The starting design was a 124-residue nanobody (VHH), modelled against a helical surface of a sensor of ECF-type sigma factor from unclassified Flavobacteriaceae.

Target sequence: MINLKNRLFLLLLIMSFGMQAQIKIKRQGKEKIQALKIAYLTDKLDFTEKEAERFWPIYNKFDKKLMELRTAERYKIKKALKDAGGIEAISEDNAKMIIREMIALEKEIYHIKKAFFDSLKKVIASKKIIQLQIAEREFNRSMLRRLRKYK

Starting nanobody: QVQLVESGGGLVQPGGSLRLSCAASGFISSIAIMAWFRQAPGKEREGVSWLVPKPNTATYVDSVKDRFTISRHNANNTVYLQMNMLKPEDTAIYYCAAFIMRIRGPDFTVRTYWGQGTQVTVSS

Predicted structure:
């Protein structure tokens, strides 16, 4: 009886410490990953000083807005599932509403991306916009590989 | 051989200011992202600020934003952390760090170097 209660308490403590560690890693890693990405893109895109001065404010504003939208989506979906009592308890009507909100978010992301590309076309060549897409994909792939080996 | 030497720590009253210095040496021709970390008693080491050398961009954690400024003085290869409006919560050992990034094709590697740390104590 006491050993079972102590084992459950210890398990809850381990789960709590694991969540705290993951939250701290995400928080601390966000700024580091951003710095690595900026340095990587700077090397790959070979901007002139004038191009860089125009590009980075546009890119940083877009990246911030996209992150805000995705964070808000995760929160809304998580809350809707929690309010329903989990995925097993969600009604078909509430599930349809969640899907509509997910689709509405994708429409908003499309508009943000379009505005981003329209702004970039004014300050860098379209070839460099394509190079940006390639470099971001390559960075993400390399970063994921690094995280697995770093462990 | 990469070496990082911090200085400028000390005891200061709440609302006061300190300027930390990190003298860096031994870098080869590579991308060096300079950073400040801190570790309060009983807590994990946490990032405070990062400086990307090109396009010379600084980032900060929210808790120090608008109070701390990271900067670089190329003439003496020194990185600074200007700390203003200091709070007791800022009490920690502050570490300079360098993330040396090397890019080869689509891939990259990072090596991390740490200084010895300098104590900052904010207390009345």
């Amino acid at each position: 009886m006491i050993n079972l209660k102590n084992r459950l308490f210890l398990l809850l403590l381990i789960m709590s410490f694991g969540m705290q560690a993951q939250i701290k890693i995400k928080r601390q890693g966000k700024e580091k990953i951003q710095a690595l990405k900026i340095a990587y893109l700077t090397d790959k895109l070979d901007f002139t000083e004038k191009e860089a001065e125009r590009f980075w404010p546009i890119y940083n504003k877009f990246d911030k807005k996209l992150m805000e939208l995705r964070t808000a989506e995760r929160y809304k979906i998580k809350k809707a599932l929690k309010d329903a009592g989990g995925i097993e308890a969600i009604s078909e009507d509430n599930a349809k509403m969640i899907i509509r909100e997910m689709i509405a978010l994708e429409k908003e992301i499309y508009h943000i991306k379009k505005a981003f590309f329209d702004s970039l076309k004014k300050v860098i060549a379209s070839k460099k916009i394509i190079q940006l897409q390639i470099a971001e994909r390559e960075f993400n792939r390399s970063m994921l590989r690094r995280l697995r080996k770093y462990k | 051989q990469v070496q990082l030497v911090e200085s400028g720590g000390g005891l200061v009253q709440p609302g006061g200011s300190l300027r930390l210095s990190c003298a860096a040496s031994g870098f080869i021709s590579s991308i060096a992202i300079m950073a400040w970390f801190r570790q309060a008693p009983g807590k994990e080491r946490e990032g405070v600020s990062w400086l990307v050398p090109k396009p010379n961009t600084a980032t900060y954690v929210d808790s120090v934003k608008d109070r701390f400024t990271i900067s670089r003085h190329n003439a003496n290869n020194t990185v600074y952390l200007q700390m203003n409006m200091l709070k007791p919560e800022d009490t920690a050992i502050y570490y300079c760090a360098a993330f040396i990034m090397r890019i080869r094709g689509p891939d990259f590697t990072v090596r991390t170097y740490w200084g010895q740390g300098t104590q900052v104590t904010v207390s009345s």

Every structure and binding outcome described here was predicted, not measured. Residues are numbered sequentially along each chain, without an antibody numbering scheme.

The nanobody's CDR1 residue Ile33 and CDR2 residues Trp50, Val52, Lys54 and Pro55 lay along the target helix from Glu31 to Thr42. CDR3 gathered Met101, Ile103, Pro106 and Phe108 around target Tyr40 and reached a second helical stretch, Glu138 to Arg146. Each trial was compared with the working design, the best found up to that point.

## Trial 1: p.Phe99Leu

Leucine replaced CDR3 Phe99, which had rested against target Lys32. Predicted affinity rose, and the variant became the working design. Leu99 kept the Lys32 contact, while binder Thr59 gained a hydrogen bond to the backbone of target Glu31 and contacts with Glu31 and Gln34. The smaller side chain may have let CDR2 settle closer to the helix.

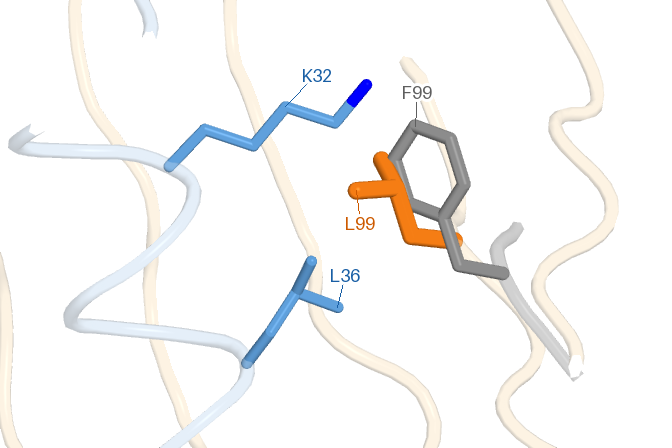
The p.Phe99Leu substitution, with the old side chain in gray, the new one in orange, and target Lys32 and Leu36 in blue. Here and below, any dashes link polar atoms that lie close in one sampled model; the text counts only contacts that most of the models share.

## Trial 2: p.Lys54Asp and p.Pro55Asp

Two aspartates entered CDR2. Lys54 had touched target Thr42 and hydrogen-bonded to it through its own backbone, while Pro55 had lain against target Ile38 and Trp56. The pair was strongly disfavored by the calculation, and no reliable binding pose emerged. Burying a carboxylate against nonpolar residues was probably costly, although the two effects were not separated.

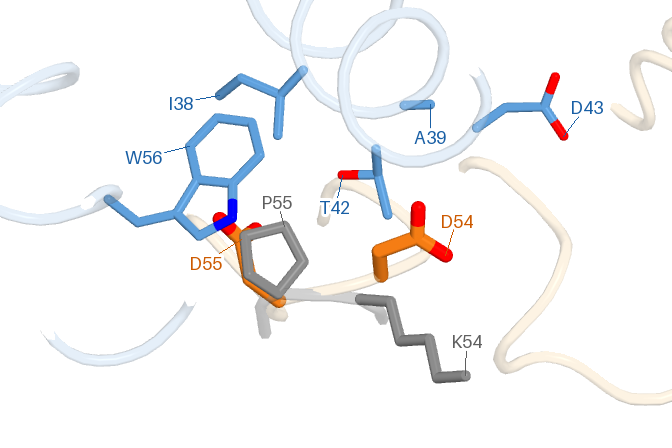
The p.Lys54Asp and p.Pro55Asp substitutions, overlaid on the earlier pose near target Ile38, Thr42 and Trp56.

## Trial 3: p.Pro106Asp

Aspartate replaced CDR3 Pro106, which had contacted target Glu138 and made backbone hydrogen bonds to Tyr40 and Ser142. Predicted affinity fell steeply, leaving the nanobody's placement uncertain. The loop may have needed proline's rigidity, and Glu138 could have repelled the new charge.

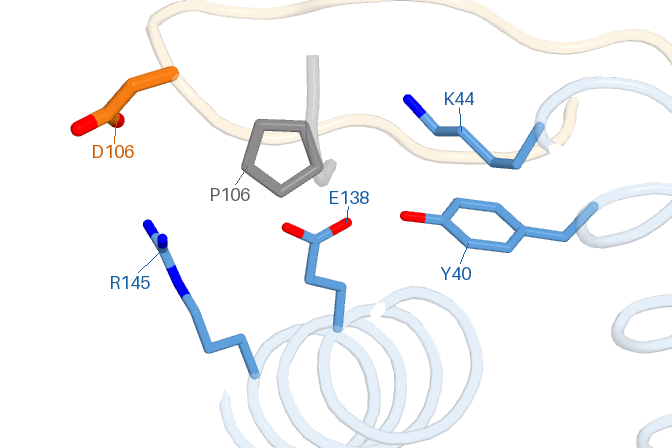
The p.Pro106Asp substitution, overlaid on the earlier pose near target Tyr40 and Glu138.

## Trial 4: p.Ile103Asn and p.Asp107Gln

Both CDR3 residues became amides. Ile103 had leaned on target Tyr40 and Asp43, and Asp107 had formed a hydrogen bond with target Ser142 and a salt bridge with Arg145. The calculation heavily disfavored the variant and gave no dependable complex. Losing nonpolar packing, the charge pair or both could account for this.

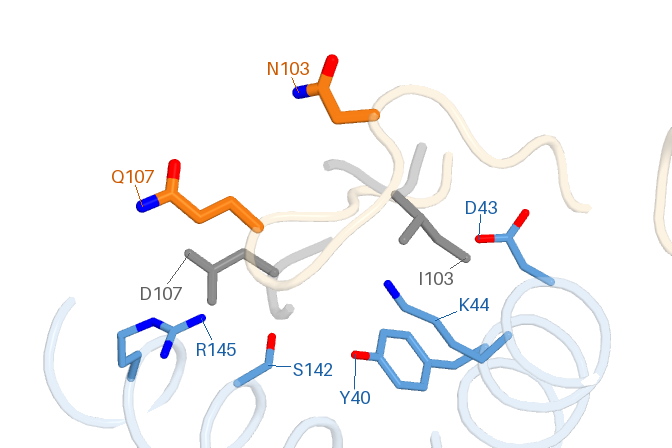
The p.Ile103Asn and p.Asp107Gln substitutions with target Tyr40, Asp43, Ser142 and Arg145.

## Trial 5: p.Leu99Lys

Lysine took the place of binder Leu99, which had touched target Lys32. A large fall in predicted affinity followed, with no trustworthy pose. A position that accepted phenylalanine and leucine probably could not hold a positive charge beside the target's own lysine.

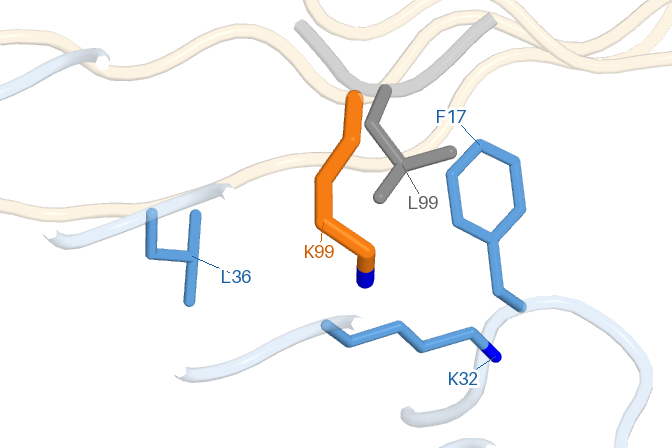
The p.Leu99Lys substitution with target Lys32 and Leu36.

## Trial 6: p.Gly105Gln and p.Val110Tyr

Two CDR3 residues were enlarged. The Gly105 backbone had hydrogen-bonded to target Lys44, and Val110 had contacted target Leu36 and Arg146. Predicted affinity fell sharply, and the binding mode was unresolved. Glycine permits backbone angles that glutamine adopts poorly, but this trial alone could not assign the loss to either substitution.

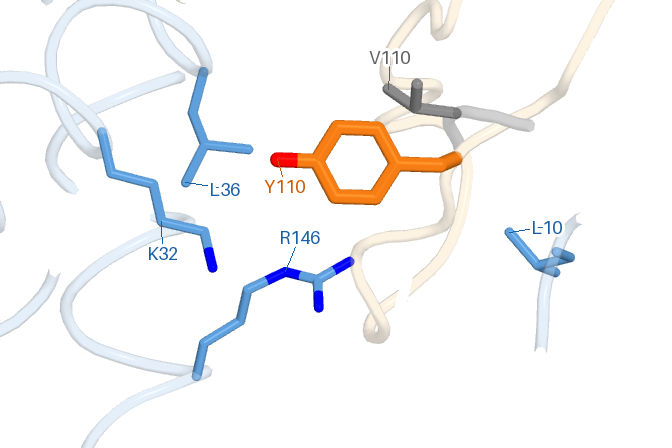
The p.Val110Tyr substitution with target Lys32, Leu36 and Arg146.

## Trial 7: p.Val52Arg

Arginine replaced CDR2 Val52, which had nestled among target Ala35, Ile38 and Ala39. The substitution was strongly disfavored by the calculation. No convincing pose remained, probably because this close, nonpolar site offered a long, charged side chain neither room nor solvation.

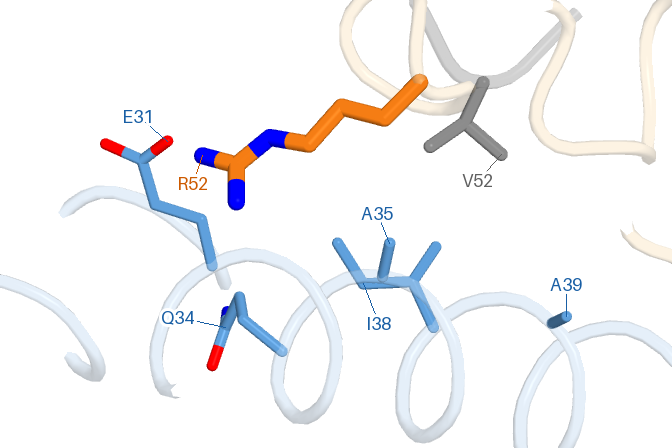
The p.Val52Arg substitution with target Ala35, Ile38 and Ala39.

## Trial 8: p.Pro55Asp and p.Thr59His

In CDR2, aspartate replaced Pro55 at target Ile38 and Trp56, and histidine replaced Thr59 at target Glu31 and Gln34. Predicted affinity fell far below that of the working design, and the complex could not be modelled reliably. Both variants containing Asp55 had now fared badly, suggesting that charge suited this nonpolar patch poorly, though neither isolated it.

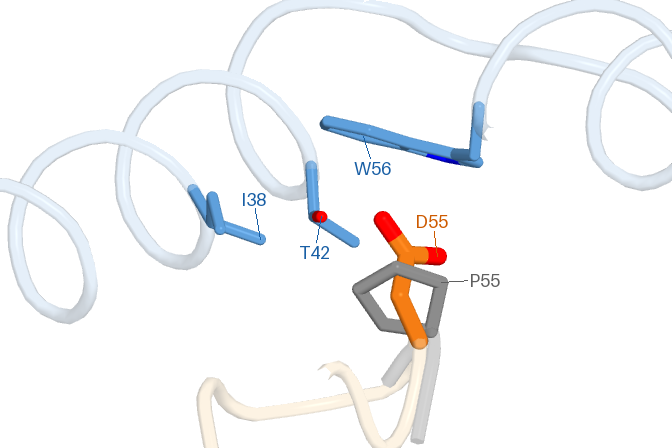
The p.Pro55Asp substitution, overlaid on the earlier pose near target Ile38, Thr42 and Trp56.

## Trial 9: p.Lys54Leu

Leucine replaced binder Lys54, whose partner had been target Thr42. The calculation disfavored the change by a wide margin and left the pose in doubt. The earlier contacts did not explain this, since leucine can make the same backbone hydrogen bond. The position may have preferred a polar side chain.

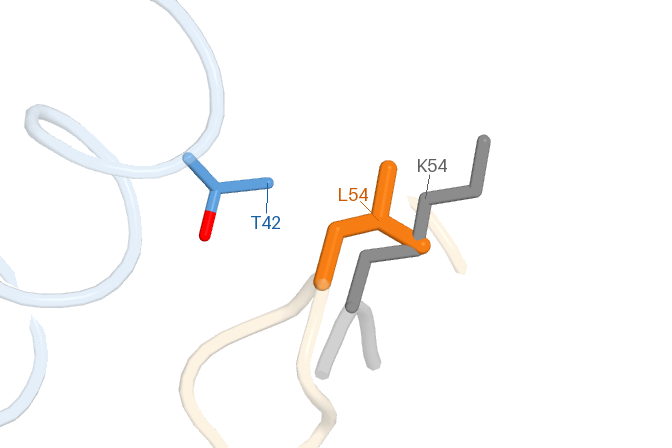
The p.Lys54Leu substitution, overlaid on the earlier pose beside target Thr42.

## Trial 10: p.Ala32Thr and p.Lys54Ser

Threonine replaced CDR1 Ala32, which had no consistent target contact, and serine replaced Lys54 beside target Thr42. Predicted affinity was essentially unchanged, and neither substitution was carried forward. Thr32 also lacked a stable partner, while Ser54 kept the backbone hydrogen bond but lost the packing. Elsewhere, binder Glu46 gained a hydrogen bond to target Gln28, and binder Met101 reached target Ala39. Lysine's charge and length appeared dispensable, at least alongside Thr32.

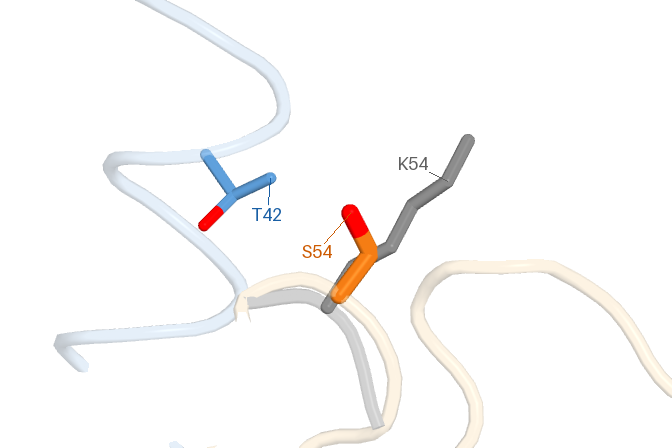
The p.Lys54Ser substitution beside target Thr42.

## Trial 11: p.Thr59Arg

Arginine replaced binder Thr59, which had touched target Glu31 and Gln34 and hydrogen-bonded to the Glu31 backbone. Predicted affinity fell greatly, with no well-defined pose. Arginine probably could not reproduce the close fit of threonine's short side chain, whatever attraction the nearby glutamate offered.

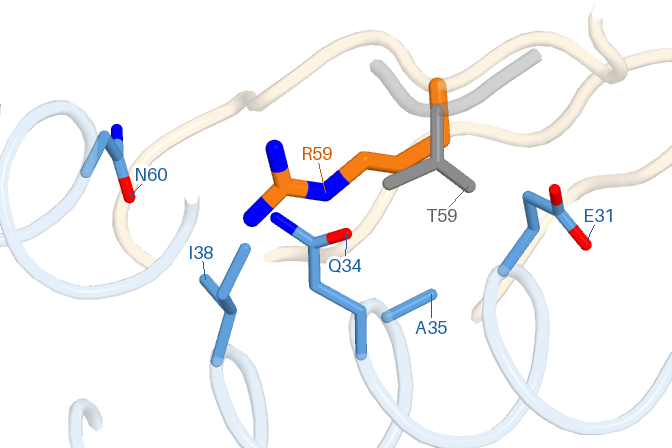
The p.Thr59Arg substitution, overlaid on the earlier pose near target Glu31 and Gln34.

## Trial 12: p.Leu99Val and p.Phe108Met

Two CDR3 side chains were made smaller. Leu99 had met target Lys32, and Phe108 had sat among target Tyr40, Phe139, Ser142, Met143 and Arg146. The combination was heavily disfavored by the calculation and could not be placed with confidence. Losing a ring that bridged both helical stretches was a plausible cause, but valine's shorter reach could also have mattered.

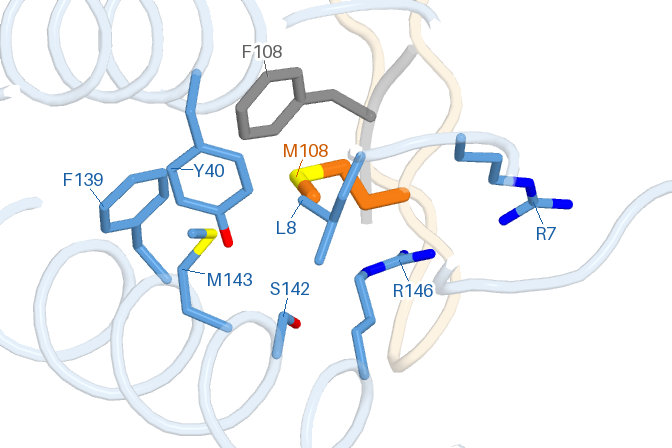
The p.Phe108Met substitution with target Tyr40, Phe139, Ser142, Met143 and Arg146.

## Trial 13: p.Val110Tyr

Tyrosine replaced binder Val110 at target Leu36 and Arg146, this time alone. Predicted affinity held about level, and the working design kept valine. Tyr110 retained both contacts and added packing and a hydrogen bond with target Lys32. Target Ser142 gained a hydrogen bond with the backbone of binder Phe108 but lost those with Pro106 and Asp107, so gains and losses may have cancelled. The fall in trial 6 therefore pointed to p.Gly105Gln, alone or in combination.

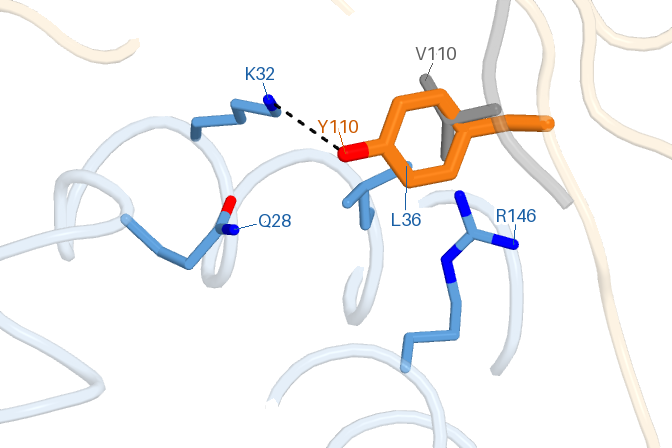
The p.Val110Tyr substitution with target Gln28, Lys32, Leu36 and Arg146.

## Trial 14: p.Ala32Thr and p.Thr57Ile

Threonine again replaced binder Ala32, which lacked a regular target partner, and isoleucine replaced CDR2 Thr57, which had only grazed target Ile38. The calculation favored the pair, and both entered the working design. Ile57 lay against target Ile38 and Trp56, whereas Thr32 made no lasting contact. Binder Met101 gained contact with target Ala39, and binder Lys54 lost its backbone hydrogen bond to target Thr42. Fuller coverage of the nonpolar patch was the likeliest explanation, although Ile57 was never tested alone.

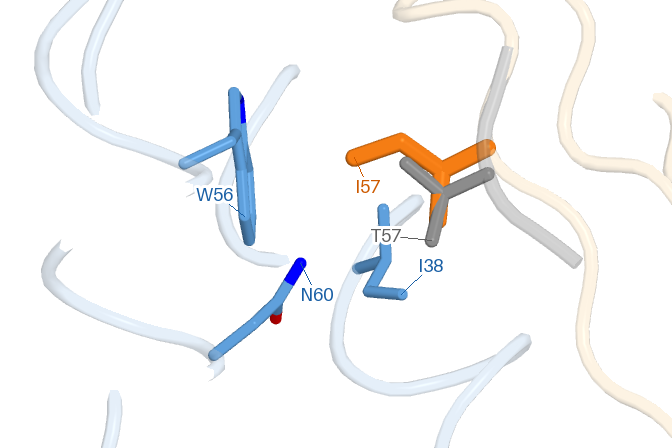
The p.Thr57Ile substitution with target Ile38, Trp56 and Asn60.

## Trial 15: p.Pro55Thr and p.Ile103Lys

Threonine replaced binder Pro55 at target Ile38 and Trp56, and lysine replaced binder Ile103 at target Tyr40 and Asp43. Predicted affinity fell, and the working design stood. Thr55 touched target Thr42 instead, and Lys103 lay near the like charge of target Lys44. Binder Gly105 and Pro106 lost their respective backbone hydrogen bonds to target Lys44 and Tyr40, and Pro106 parted from Glu138. Lost packing and repulsion probably outweighed a new salt bridge between binder Lys54 and target Asp43.

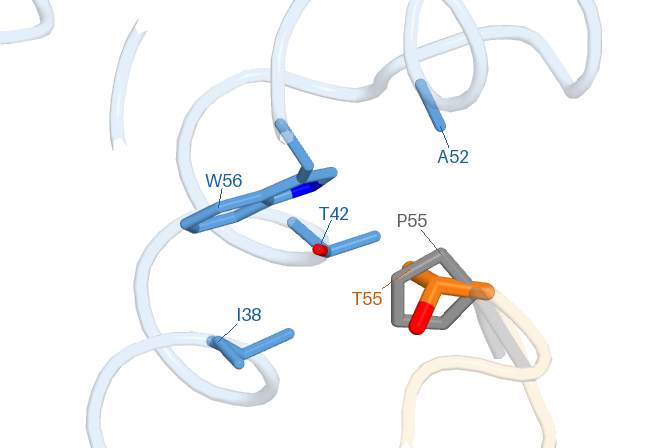
The p.Pro55Thr substitution with target Ile38, Thr42 and Trp56.

## The final design

The best design came from trial 14 and carried p.Ala32Thr, p.Thr57Ile and p.Phe99Leu. Its predicted affinity exceeded that of the starting nanobody, and its interface was modelled with moderate confidence.

Final nanobody: QVQLVESGGGLVQPGGSLRLSCAASGFISSITIMAWFRQAPGKEREGVSWLVPKPNIATYVDSVKDRFTISRHNANNTVYLQMNMLKPEDTAIYYCAALIMRIRGPDFTVRTYWGQGTQVTVSS

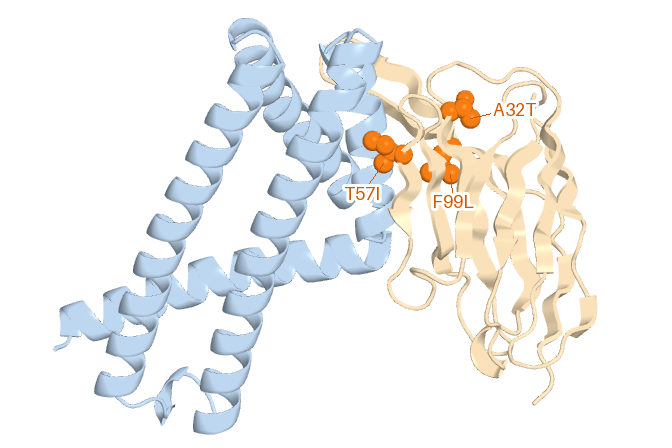
The whole final complex, with the target in pale blue, the binder in pale orange and the side chains that differ from the start as orange spheres.

## What the predictions favored

The predictions favored a largely nonpolar binder surface along the target's helices. In CDR2, that meant compact Val52 against target Ala35, Ile38 and Ala39, with Pro55 and Ile57 covering target Ile38 and Trp56. In CDR3, it meant leucine at 99 beside target Lys32, with Met101, Ile103 and aromatic Phe108 around target Tyr40. The Gly105–Pro106 segment supplied backbone hydrogen bonds, while short, polar Thr59 and acidic Asp107 met target Glu31 and Arg145, respectively. The preferences at binder positions 55, 57, 103, 105, 107 and 108 rested on paired substitutions, and Met101 was never varied.

Serine at binder position 54, tested with Thr32, and tyrosine at 110 were tolerated without predicted gain. The changes to avoid were charges on nonpolar patches, like charges beside target Lys32, Lys44 or Glu138, a bulky residue at binder position 59, leucine at 54, and substitutions likely to reshape the glycine–proline segment.